Interviewer: The target is the curli assembly protein CsgC from Hymenobacter: MYPLLFVLLTPLAGMWPQPTGPCQARLDAQRTGELLTLVGHCQNTSDQPMEVRYEMVTDKRGAAGTSHNAQSGYVTVAARESGVLSQSTMNVGEADHYAVHLRLFGADNRLLAQDSLIRP

The starting binder is a nanobody, numbered sequentially along its chain: DVQLVESGGGSVQAGGSLRLSCAASGRTISDFVMAWFRQAPGKEREFVVAIVPANRITSYADSVKGRFTISVDNAKDTVYLQMNSLKPEDTAVYYCAAIDILFRPGKKYEYWGLGTQVTVSS

Where does it sit?

Designer: It meets a greasy target helix around Leu8, strand residues including Tyr98 and Asp115 to Arg119, and the loop residue Pro120, mostly through its CDR3 loop. All structures and binding changes here are computed by a model, not measured.

Interviewer: Mutations refer to the binder, and each mutant is compared with the parent sequence, the best so far. What does p.Leu102Ile do in CDR3?

Designer: Leu102 rests against the target's Tyr98, Leu117, Ile118 and Arg119. Predicted affinity is essentially unchanged, so leucine stays. Isoleucine keeps all but Ile118, probably because it is similarly sized and equally hydrophobic.

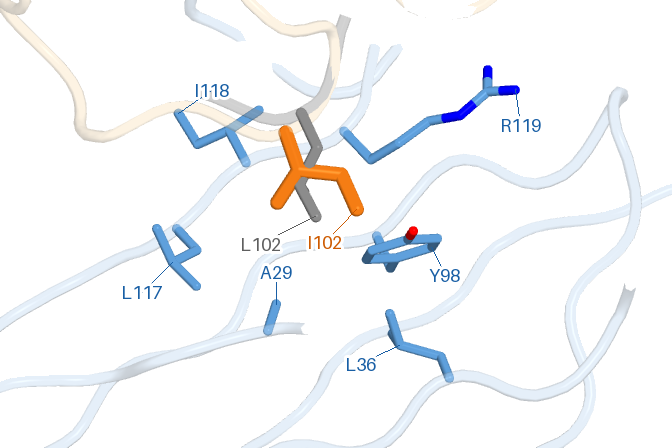
The p.Leu102Ile mutation near Tyr98 and Leu117, with the old side chain gray, the new one orange and target residues blue. In every panel, a dashed line is a polar contact in that particular model; the text counts only contacts that most of the models share.

Interviewer: And p.Val33Ile with p.Tyr109Phe?

Designer: Val33, in CDR1, touches the target's Leu8, while Tyr109, in CDR3, touches its Pro11. The pair is predicted to improve binding and becomes the parent sequence. Ile33 spans Leu8 and Pro120, and Phe109 moves onto Leu8. An added carbon and a removed hydroxyl plausibly suit this nonpolar patch, though neither can be credited alone.

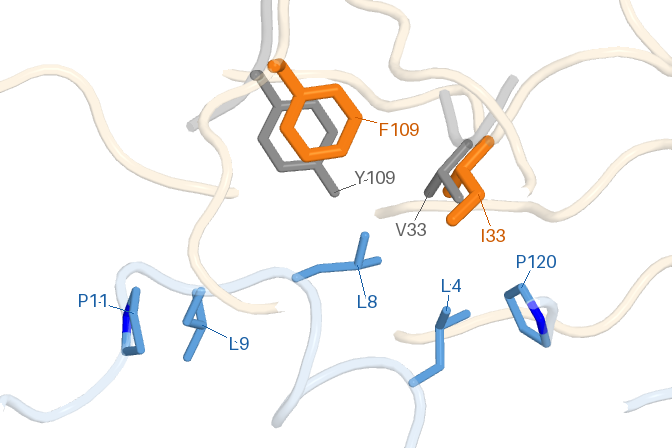
The p.Val33Ile and p.Tyr109Phe mutations near target Leu8, Pro11 and Pro120.

Interviewer: What about p.Asn55Lys with p.Phe103Leu?

Designer: Asn55, in CDR2, hydrogen-bonds to the target's Pro120 backbone. Phe103, in CDR3, contacts Val7, Leu8, Ile118 and Pro120, and forms a backbone hydrogen bond with Ile118. Predicted affinity decreases sharply. Lys55 keeps its bond and adds Ala95, but Leu103 no longer packs against Leu8 or Ile118, which may be the greater cost.

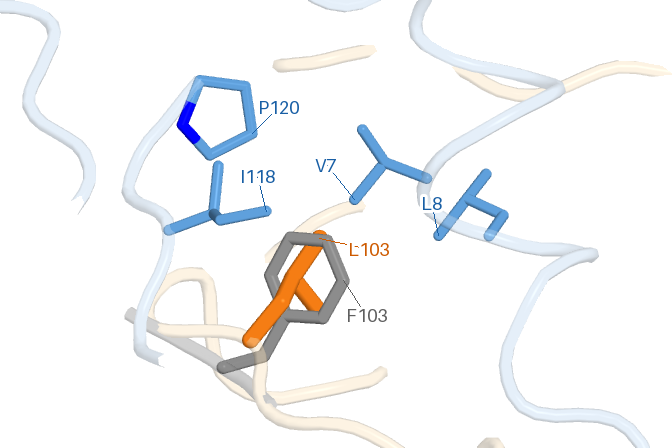
The p.Phe103Leu mutation among target Val7, Leu8, Ile118 and Pro120.

Interviewer: Suppose p.Ile33Val comes with p.Leu102Phe?

Designer: Ile33 bridges the target's Leu8 and Pro120, and Leu102 lies beside its Tyr98. This is predicted to impair binding severely, and the model finds no reliable placement. Valine was accommodated in the starting design, so I suspect the ring is too bulky at 102.

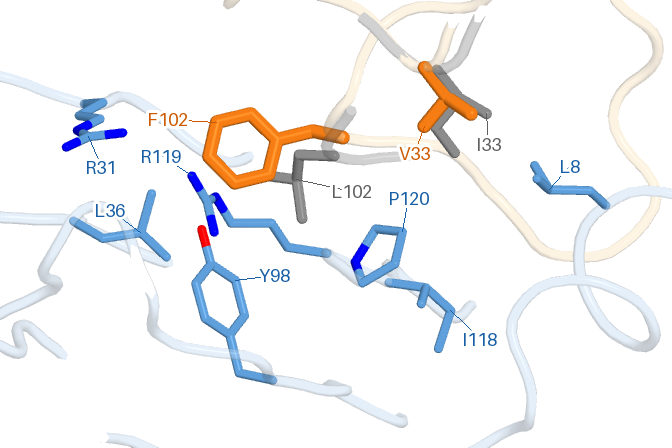
The p.Leu102Phe and p.Ile33Val mutations near target Tyr98 and Leu8.

Interviewer: How does p.Phe103Met fare?

Designer: It replaces the ring lying between the target's helix and Ile118, and predicted affinity decreases. Methionine retains Val7, Leu8 and the backbone bond but gives up packing with Ile118 and Pro120. A flexible chain seems to fill this space less well than a broad ring.

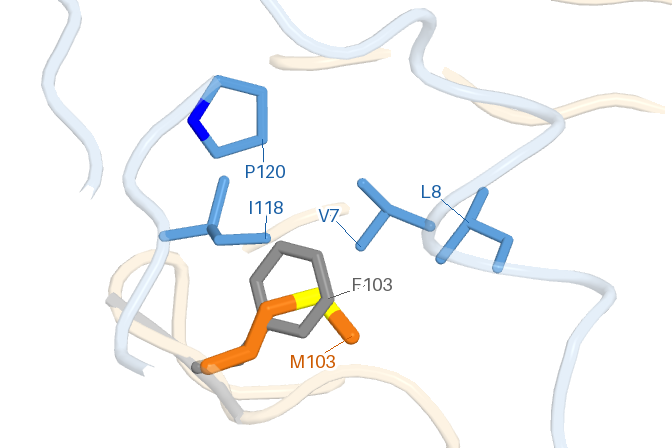
The p.Phe103Met mutation among target Val7, Leu8, Ile118 and Pro120.

Interviewer: And p.Ile33Leu with p.Phe103Leu?

Designer: Both original residues contact the target's Leu8 and Pro120. A large decrease in affinity is predicted. The binder shifts, Leu33 reaches only Leu4, and Leu103 again misses Leu8. Being hydrophobic is apparently insufficient without the matching shape.

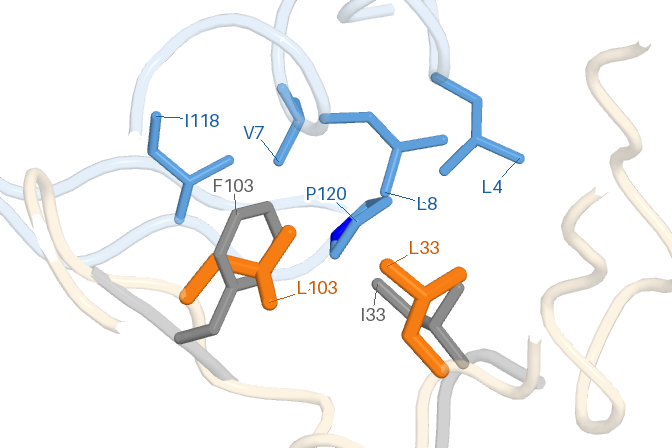
The p.Phe103Leu and p.Ile33Leu mutations near target Leu4, Leu8 and Pro120.

Interviewer: What happens with p.Val52Ser and p.Phe109Ser?

Designer: Val52, in CDR2, touches the target's Leu4 and Pro120, and Phe109 covers its Leu8. The mutant is predicted to impair binding greatly, leaving its position uncertain. Small polar serines probably leave those greasy residues uncovered.

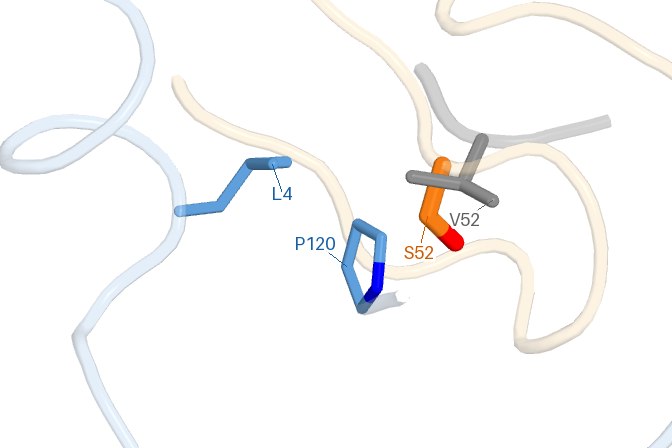
The p.Val52Ser mutation near target Leu4 and Pro120, overlaid on the parent's pose.

Interviewer: Take p.Leu102Asp with p.Gly106His.

Designer: Leu102 nestles by the target's Tyr98 and Leu117, while Gly106, in CDR3, only grazes Val7 and Pro11. Predicted affinity decreases steeply. The binder moves, Asp102 hydrogen-bonds to Tyr98 and forms a salt bridge with Arg119, and His106 brushes Trp16 and Asp115. The polar bonds seem not to repay the lost packing, although histidine may share the blame.

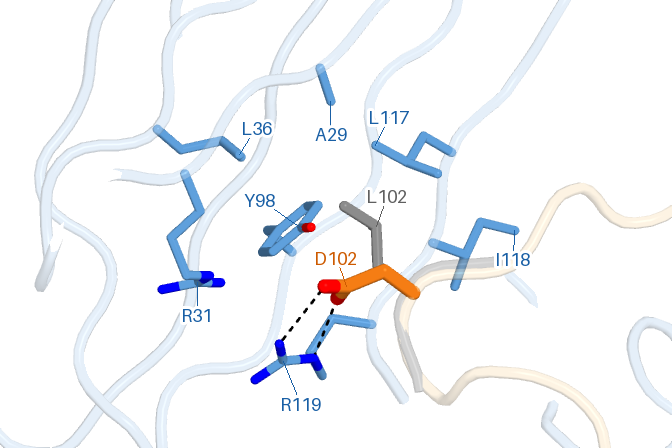
The p.Leu102Asp mutation near target Tyr98, Leu117 and Arg119.

Interviewer: What about p.Val52Ile?

Designer: Val52 sits against the target's Leu4 and Pro120. Enlarging it is predicted to impair binding. Isoleucine touches the same residues, so the contacts don't explain the decline.

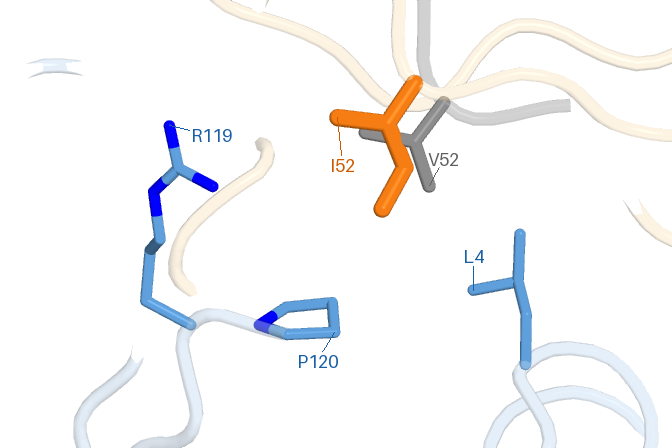
The p.Val52Ile mutation near target Leu4 and Pro120.

Interviewer: And p.Leu102Lys?

Designer: Leu102 contacts the target's Tyr98 and Leu117 through Arg119. Here predicted affinity decreases drastically, and no dependable complex emerges. Lysine would put a positive charge among hydrophobic groups and beside Arg119, both likely unfavorable.

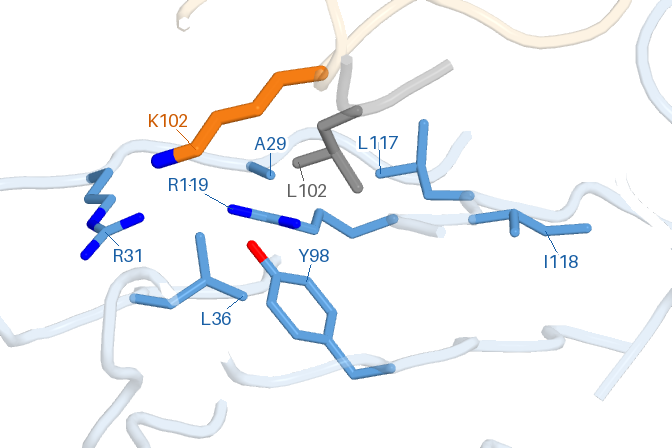
The p.Leu102Lys mutation near target Tyr98 and Arg119, overlaid on the parent's pose.

Interviewer: What does p.Ile33Pro do?

Designer: It removes the side chain linking the target's Leu8 and Pro120, and is predicted to impair binding heavily. The model cannot settle on an arrangement. Proline has less reach and may distort the CDR1 backbone.

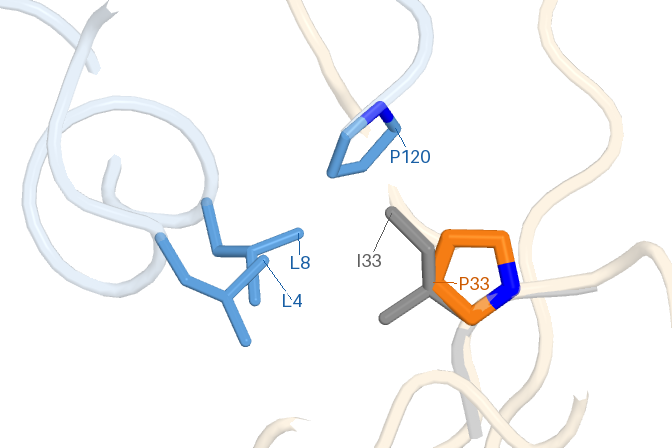
The p.Ile33Pro mutation near target Leu8 and Pro120, overlaid on the parent's pose.

Interviewer: How about p.Pro105His with p.Gly106His?

Designer: Pro105, in CDR3, leans on the target's Ser116 and Ile118, and Gly106 skims Val7 and Pro11. Predicted affinity decreases greatly, with no trustworthy docking. Two adjacent histidine rings may crowd the loop, or it may need glycine's flexibility.

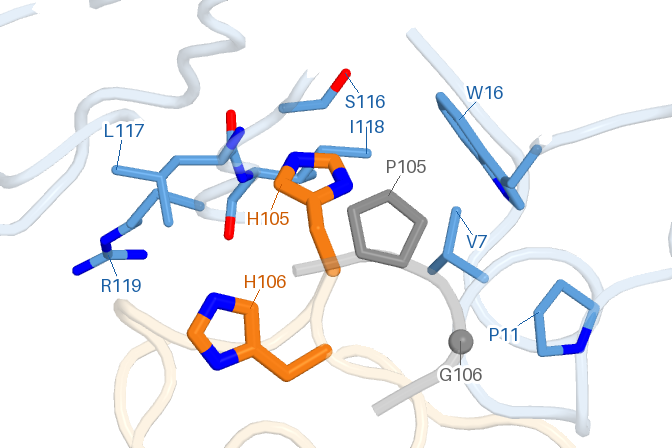
The p.Pro105His and p.Gly106His mutations near target Val7, Ser116 and Ile118, overlaid on the parent's pose.

Interviewer: And p.Ile33Leu with p.Ser59Lys?

Designer: Ile33 meets the target's Leu8 and Pro120, and Ser59, in CDR2, meets its Leu4 and Leu5. Together they are predicted to impair binding. The binder shifts, neither new residue holds a consistent contact, and Phe109 leaves Leu8. Leucine's different branching or lysine's charge beside the helix could be responsible.

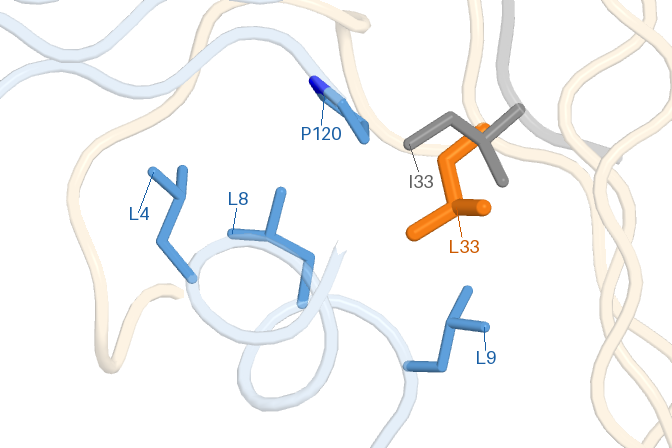
The p.Ile33Leu mutation near target Leu8 and Pro120.

Interviewer: What of p.Pro105Val?

Designer: Pro105 rests on the target's Ser116 and Ile118. Predicted affinity increases, and this mutant becomes the parent sequence. Val105 keeps both contacts, adds Val7 and forms a backbone hydrogen bond with Ser116, while the binder's Arg104 loses a salt bridge with the target's Asp28 but packs against Asp115. Unlike proline, valine has a backbone NH to donate, and its compact, strand-favoring shape probably helps the loop pair with the target's strand.

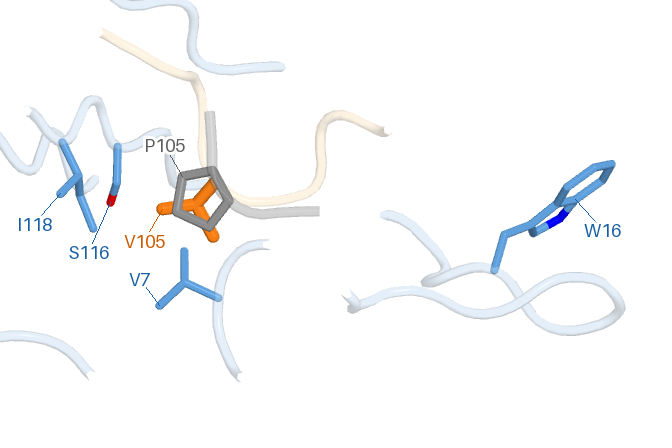
The p.Pro105Val mutation near target Val7, Ser116 and Ile118.

Interviewer: And p.Leu102Asn with p.Lys108Asn?

Designer: Leu102 still sits by the target's Tyr98 and Leu117, whereas Lys108, in CDR3, has no lasting partner. The pair is predicted to impair binding substantially. Asn102 hydrogen-bonds to Tyr98 and Arg119 but abandons Leu117 and Ile118, and Asn108 just brushes Leu12. As with aspartate, polar bonds look a poor exchange for leucine's packing.

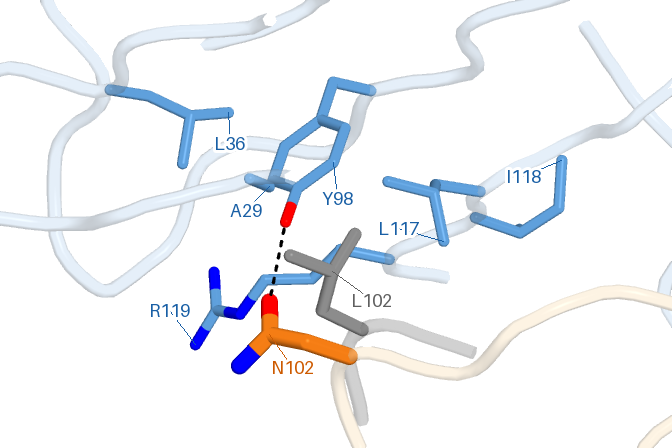
The p.Leu102Asn mutation near target Tyr98, Leu117 and Arg119.

Interviewer: What about p.Ile101Lys with p.Arg104Ala in CDR3?

Designer: Ile101 lies against the target's Arg119. Arg104, though near the like-charged Arg26, forms a salt bridge with Asp115, hydrogen-bonds to the Leu27 backbone and touches Leu117. Predicted affinity decreases sharply, and the binder has no convincing position. Alanine cannot make those polar links, and lysine may repel Arg119; either could account for it.

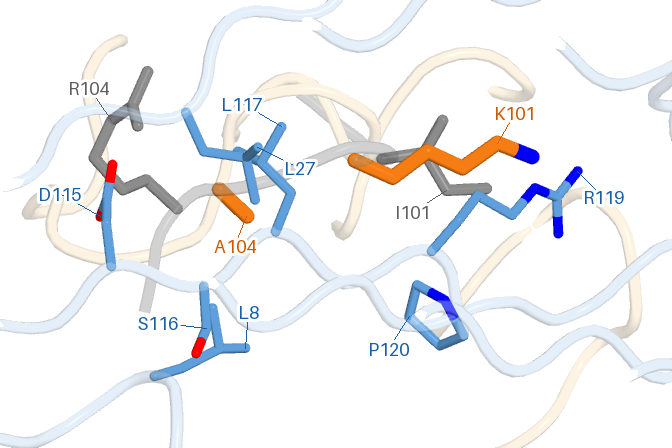
The p.Arg104Ala and p.Ile101Lys mutations near target Leu27, Asp115 and Arg119, overlaid on the parent's pose.

Interviewer: And p.Phe103Arg?

Designer: Phe103 is surrounded by the target's Val7, Leu8, Ile118 and Pro120. Arginine is predicted to impair binding severely, giving no reliable complex. Burying a charge in that nonpolar cluster is likely costly.

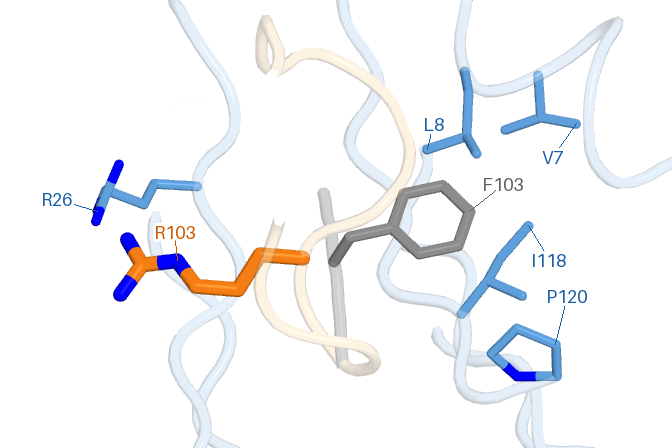
The p.Phe103Arg mutation among target Val7, Leu8 and Ile118, overlaid on the parent's pose.

Interviewer: Which design comes out best overall?

Designer: The one carrying p.Val33Ile, p.Tyr109Phe and p.Pro105Val, with a confidently modelled interface and far higher predicted affinity than the start: DVQLVESGGGSVQAGGSLRLSCAASGRTISDFIMAWFRQAPGKEREFVVAIVPANRITSYADSVKGRFTISVDNAKDTVYLQMNSLKPEDTAVYYCAAIDILFRVGKKFEYWGLGTQVTVSS

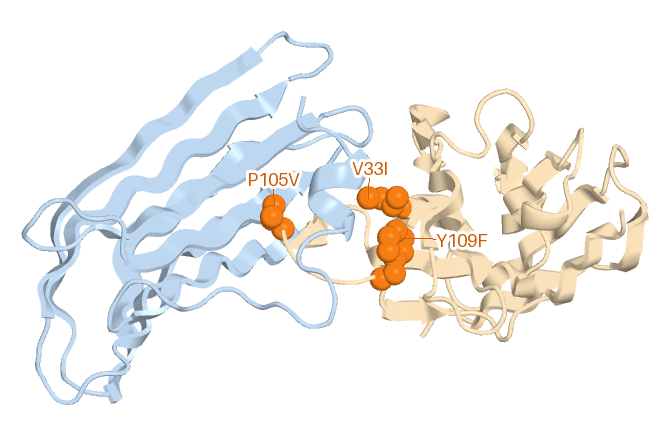
The final complex, with the target pale blue, the binder pale orange and side chains differing from the start as orange spheres.

Interviewer: So what does this target want from a binder?

Designer: The predictions favor a CDR3 that pairs with the target's strand while covering its helix. That means an aromatic Phe103 bonded to the Ile118 backbone, a compact Val105 bonded to the Ser116 backbone, and leucine or isoleucine at 102 beside Tyr98. Nonpolar Ile101 against Arg119 and positive Arg104 facing Asp115 look worth keeping, though they were only changed together.

Around the target's Leu8 and Pro120, the predictions favor closely fitted hydrophobic side chains: Ile33, Val52 and Phe109. They disfavor polar, charged or bulky residues at 102, leucine, methionine or arginine at 103, proline at 33 and extra bulk at 52. Leucine at 33 and histidine at 106 also look risky, although each appears only alongside another mutation.